Side-chain swaps in a nanobody designed against Arabidopsis PURU1

The target is mitochondrial formyltetrahydrofolate deformylase 1 (PURU1) from Arabidopsis thaliana, with the sequence: GESLDSSVSPVLIPGVHVFHCQDAVGIVAKLSDCIAAKGGNILGYDVFVPENNNVFYSRSEFIFDPVKWPRSQVDEDFQTIAQRYGALNSVVRVPSIDPKYKIALLLSKQDHCLVEMLHKWQDGKLPVDITCVISNHERASNTHVMRFLERHGIPYHYVSTTKENKREDDILELVKDTDFLVLARYMQILSGNFLKGYGKDVINIHHGLLPSFKGGYPAKQAFDAGVKLIGATSHFVTEELDSGPIIEQMVESVSHRDNLRSFVQKSEDLEKKCLTRAIKSYCELRVLPYGTNKTVVF

The starting binder is a nanobody (VHH), with the sequence: EVQLVESGGGLVQPGGSLRLSCAASGFTFSDHAMAWYRQAPGKGRELVAAMTEKGWTNYAESVKGRFTISRDNAKNTLYLQMNSLRPEDTAVYYCAASGITYGALYRFEYWGQGTLVTVSS

Residues are numbered sequentially along each chain, without an antibody scheme. All structures, and all gains, losses and neutral effects described here, are computational estimates rather than measurements.

In the starting model, the binder's CDR2 lies against a target helix carrying Glu76, Gln79 and Gln83, and against the following loop, Gly86 to Leu88. CDR3 hydrogen-bonds to target Asp201 and Asn89. Its side chains reach a patch around target Phe236 and a largely nonpolar surface that includes Val18, Leu285 and Leu288. Each mutant is made from, and compared with, the best design so far, called the parent.

Relative to the parent, N58V in CDR2 makes the nanobody a better predicted binder. Asn58 touches target Gly86 and hydrogen-bonds to the backbone of Ala87. Valine gives up that bond and rests against target Ala87 and Leu88, which suggests that nonpolar contact is worth more on this loop. The swap is carried forward.

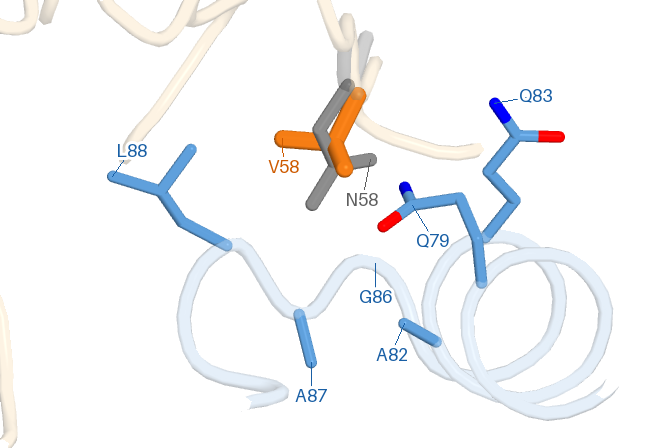
N58V is shown near target Gln83, Gly86, Ala87 and Leu88, with the old side chain gray, the new one orange and target residues blue. The close-ups each come from a single predicted structure, whose polar contacts are dashed; some don't hold up in repeat predictions, and the text doesn't count them.

The G103N mutant, in CDR3, is scored against the parent, and its predicted binding is far worse. Gly103 hydrogen-bonds through its backbone to target Asp201. Asparagine instead bonds to target Tyr101 and touches Leu285, while the pose shifts and CDR2 loses some contacts. The original fit probably leaves little room for a side chain here. Glycine stays.

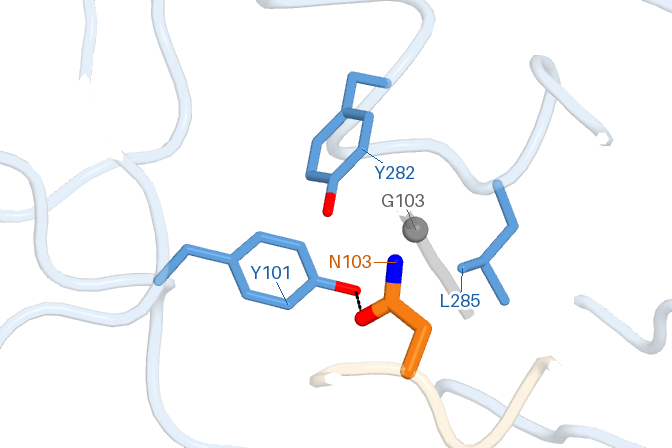
G103N is shown with target Tyr101, Tyr282 and Leu285, the old binder laid onto the new pose.

Bearing the CDR3 swap A104F, the binder is predicted to bind far less strongly. Ala104 touches target Leu285 and shares a backbone hydrogen bond with Val287. Phenylalanine keeps Leu285, loses the bond and reaches target Tyr101 and Tyr282, while binder Ile100 leaves target Gly199 and Asp201. The ring seems too bulky to fit without disturbing the loop, and the swap is dropped.

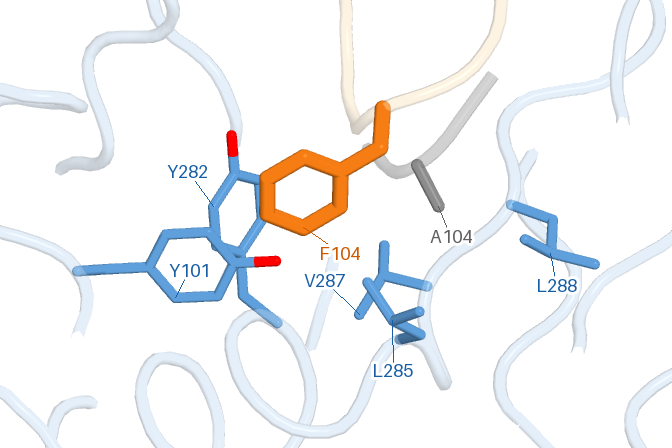
A104F is shown among target Tyr101, Tyr282, Leu285, Val287 and Leu288.

Compared with the parent, A104P gives a better predicted binder. Proline keeps the contact with target Leu285 and adds Val91 and Leu288. The backbone bond to Val287 goes, as does the bond from binder Thr101 to target Asp201, so neither appears essential. The compact ring plausibly fills this nonpolar space without the bulk of phenylalanine, and it may also stiffen CDR3. This mutant becomes the parent.

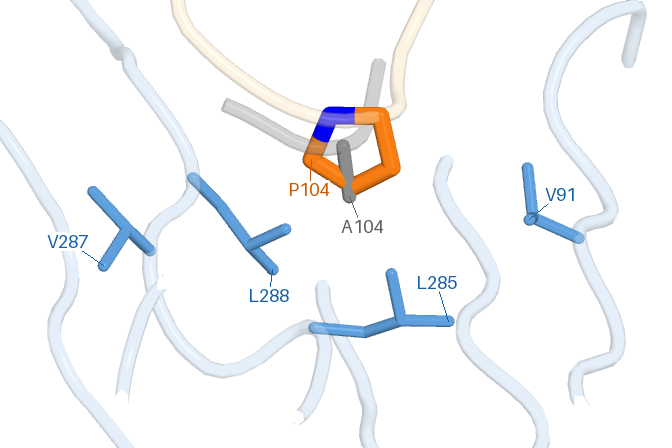
A104P is shown with target Val91, Leu285, Val287 and Leu288.

The CDR3 double mutant Y102L and L105Q is assessed against the parent, and its computed binding is far worse. In the parent, Tyr102 lies against target Phe236, Thr238, Pro245 and Pro289, and Leu105 against target His20, Tyr57, Asn89 and Leu288. The mutant cannot be placed reliably, so its contacts are unknown. Losing an aromatic ring and putting an amide on a largely nonpolar surface could each be costly, but their effects cannot be separated. Neither swap is kept.

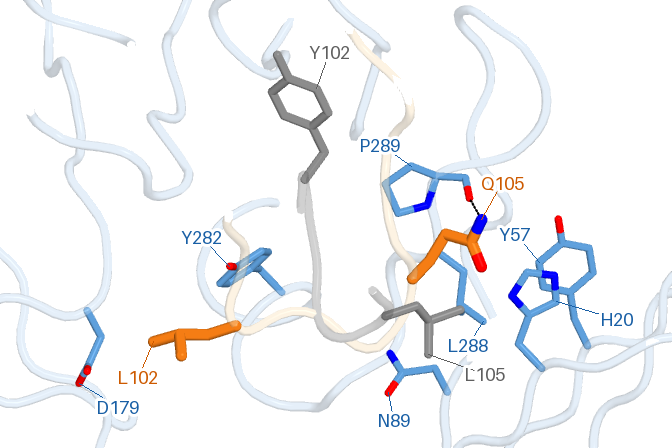
Y102L and L105Q are shown with target residues including His20, Tyr57, Asn89 and Leu288.

With W56Y in CDR2, the binder is expected to bind with about the same strength. Both tryptophan and tyrosine lean on Gln79 of the target helix, so the smaller aromatic ring appears sufficient for this contact. The parent keeps Trp56.

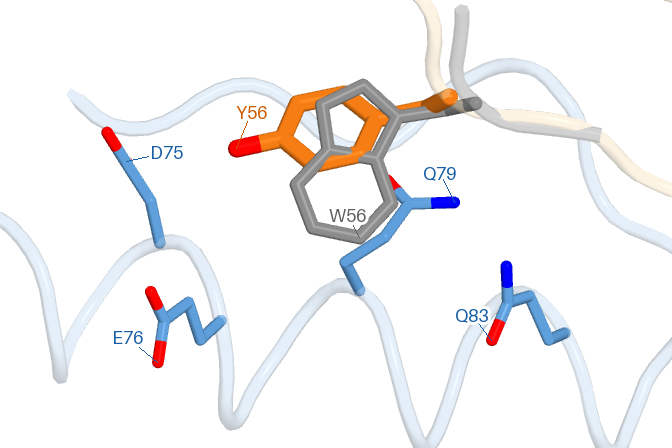
W56Y is shown beside target Asp75, Glu76, Gln79 and Gln83.

Relative to the parent, V58I yields a roughly equivalent binder in the predictions. Val58 now touches target Gln83, Gly86, Ala87 and Leu88. Isoleucine adds Ala82, and the bond between binder Thr101 and target Asp201 reappears, without evident benefit. Either branched nonpolar side chain seems to suit the loop, and valine stays.

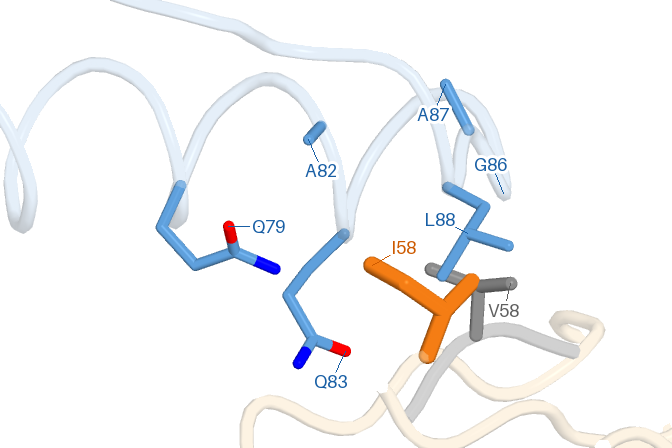
V58I is shown with target Ala82, Gln83, Gly86, Ala87 and Leu88.

The mutant combining A50G in CDR2 with L105F in CDR3 is scored against the parent, and its predicted binding is better. Phenylalanine retains the leucine's contacts with target His20, Tyr57, Asn89 and Leu288, and extends to Val18, Phe19, Val91 and Pro289. Glycine largely gives up the alanine's contact with target Leu88, and binder Thr101 regains its bond to target Asp201. Broader coverage of the target's strands by the ring is a plausible cause, but neither swap is tested alone, so the gain belongs to the pair. Both are carried forward.

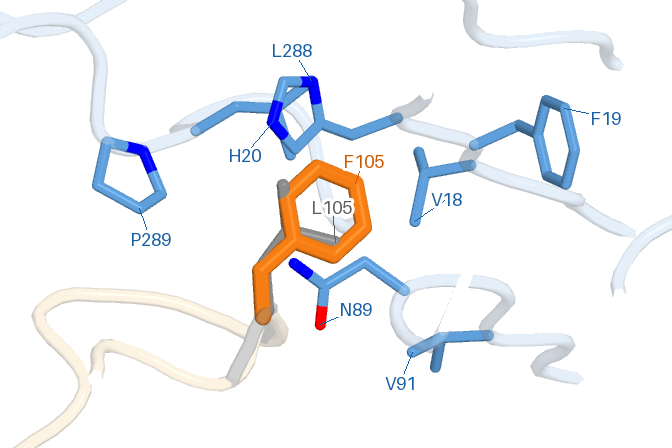
L105F is shown among target Val18, Phe19, His20, Asn89, Val91, Leu288 and Pro289.

Bearing F108M in CDR3, the binder has essentially unchanged predicted affinity. Phe108 rests on target Leu88, whereas methionine only grazes it. That contact may matter little because binder Val58 and Tyr106 also cover the leucine. Phe108 is retained.

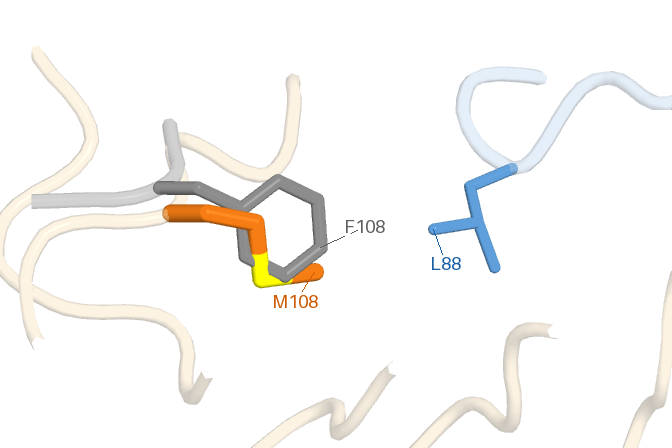
F108M is shown next to target Leu88.

Against the parent, T101Y in CDR3 makes the nanobody a poorer predicted binder. Thr101 hydrogen-bonds to target Asp201, whereas tyrosine scarcely reaches Gly199 and Asp201. The neighboring binder residue, Ile100, also loses its contact with Asp201. The ring may unsettle this stretch of CDR3 while offering little in return, and it is not kept.

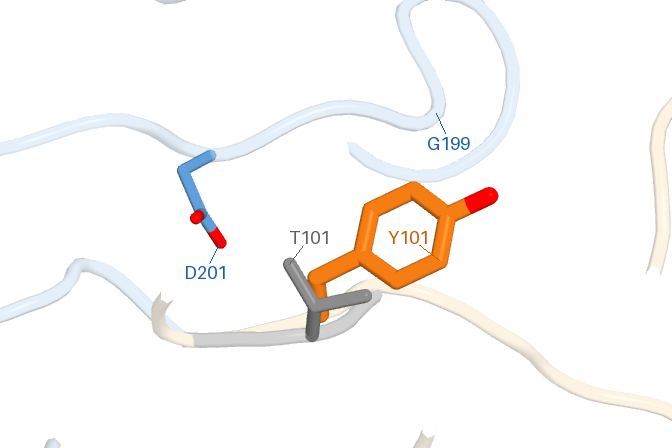
T101Y is shown with target Gly199 and Asp201.

The T101K mutant is weighed against the parent, and its computed binding is about the same. Lysine also gives up the hydrogen bond and only brushes target Asp201 and Pro289, while binder Pro104 gains contact with target Val18. Loss of that bond alone therefore seems insufficient to explain the tyrosine result, and a positive charge near the aspartate may compensate for it. The parent is unchanged.

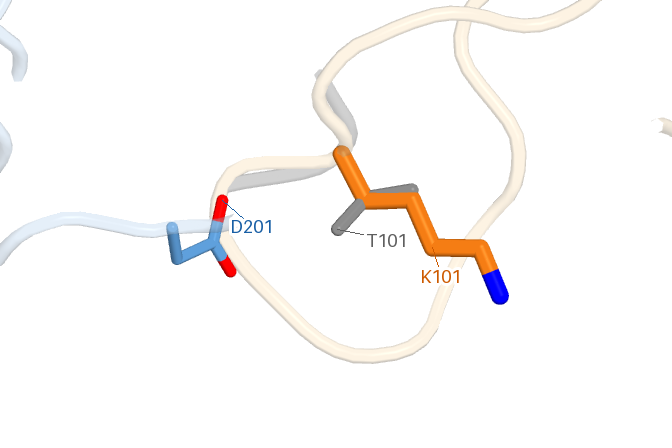
T101K is shown near target Asp201.

Carrying T101R, the binder is predicted to bind slightly more strongly. Like lysine, arginine trades the threonine's hydrogen bond for marginal contact with target Asp201 and Pro289. Attraction to the aspartate may help, but the contacts do not explain the small edge over lysine. This mutant becomes the parent.

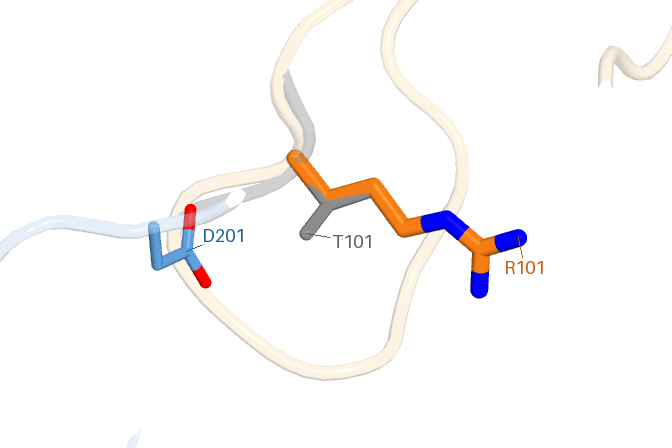
T101R is shown near target Asp201.

Relative to the parent, Y59A in CDR2 leaves an about equivalent predicted binder. Both tyrosine and alanine make only glancing contact with target Gly86, so the ring apparently contributes little to the interface. Nearby, binder Trp56 exchanges target Glu76 for Asp75. Tyr59 stays.

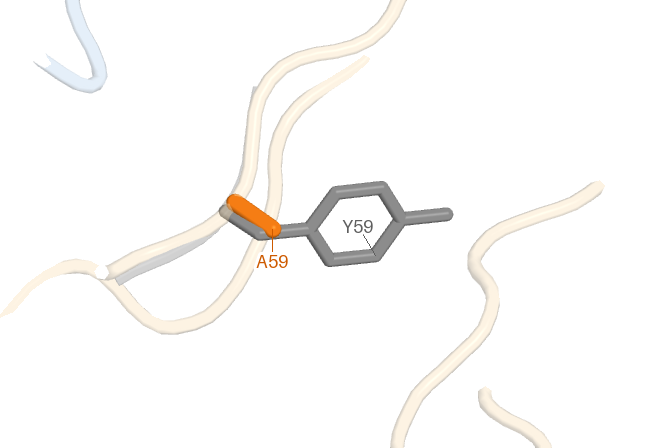
Y59A is shown with no target residue close enough to be drawn.

The I100M mutant, in CDR3, is scored against the parent, and its predicted binding is worse. Ile100 sits against target Gly199 and Asp201, whereas methionine touches Gly199 and Lys200. Binder Trp56 also loses target Glu76, and binder Phe105 loses target Tyr57. The branched, less flexible isoleucine may seat CDR3 better beside Asp201, and it is retained.

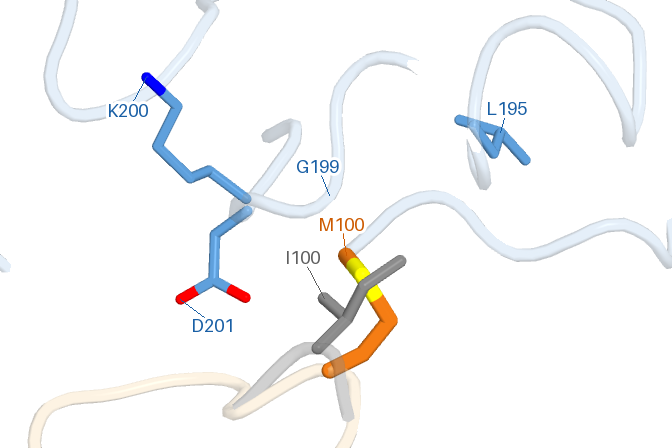
I100M is shown with target Leu195, Gly199, Lys200 and Asp201.

The best design overall carries A50G, N58V, T101R, A104P and L105F. Its predicted binding is far better than that of the start, and its interface is modelled with confidence. Its sequence is: EVQLVESGGGLVQPGGSLRLSCAASGFTFSDHAMAWYRQAPGKGRELVAGMTEKGWTVYAESVKGRFTISRDNAKNTLYLQMNSLRPEDTAVYYCAASGIRYGPFYRFEYWGQGTLVTVSS

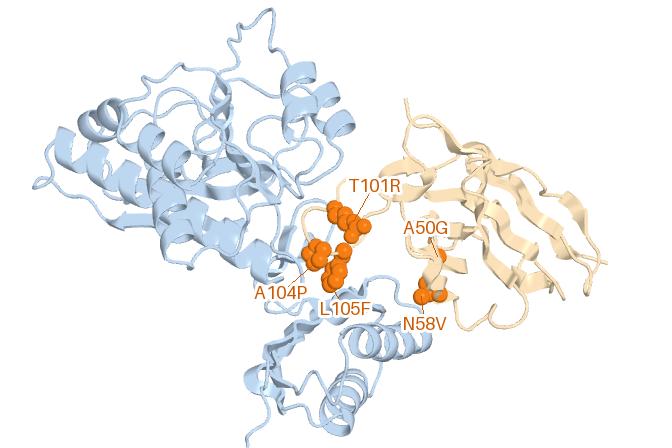
The whole final complex is shown with the target pale blue, the binder pale orange and the side chains that differ from the start as orange spheres.

Against PURU1, the predictions favor an interface carried mainly by CDR3. Binder position 104 suits a compact proline against target Val91, Leu285 and Leu288. Position 105 suits a large nonpolar side chain on the strands around target His20, with phenylalanine favored in combination with Gly50. Ile100 and the backbones of Tyr102 and Gly103 hold the binder against target Asp201, while the Tyr102 ring covers the target's Phe236 patch. At binder position 101, arginine has a slight edge over threonine, and lysine is tolerated. In CDR2, position 58 favors valine or isoleucine against target Ala87 and Leu88. Binder positions 56, 59 and 108 tolerate the swaps tried.

The predictions disfavor asparagine in place of Gly103, bulky aromatic rings at 101 or 104, methionine at 100, and the pairing of leucine at 102 with glutamine at 105. Added bulk appears useful only where it extends nonpolar contact while leaving CDR3 seated beside target Asp201.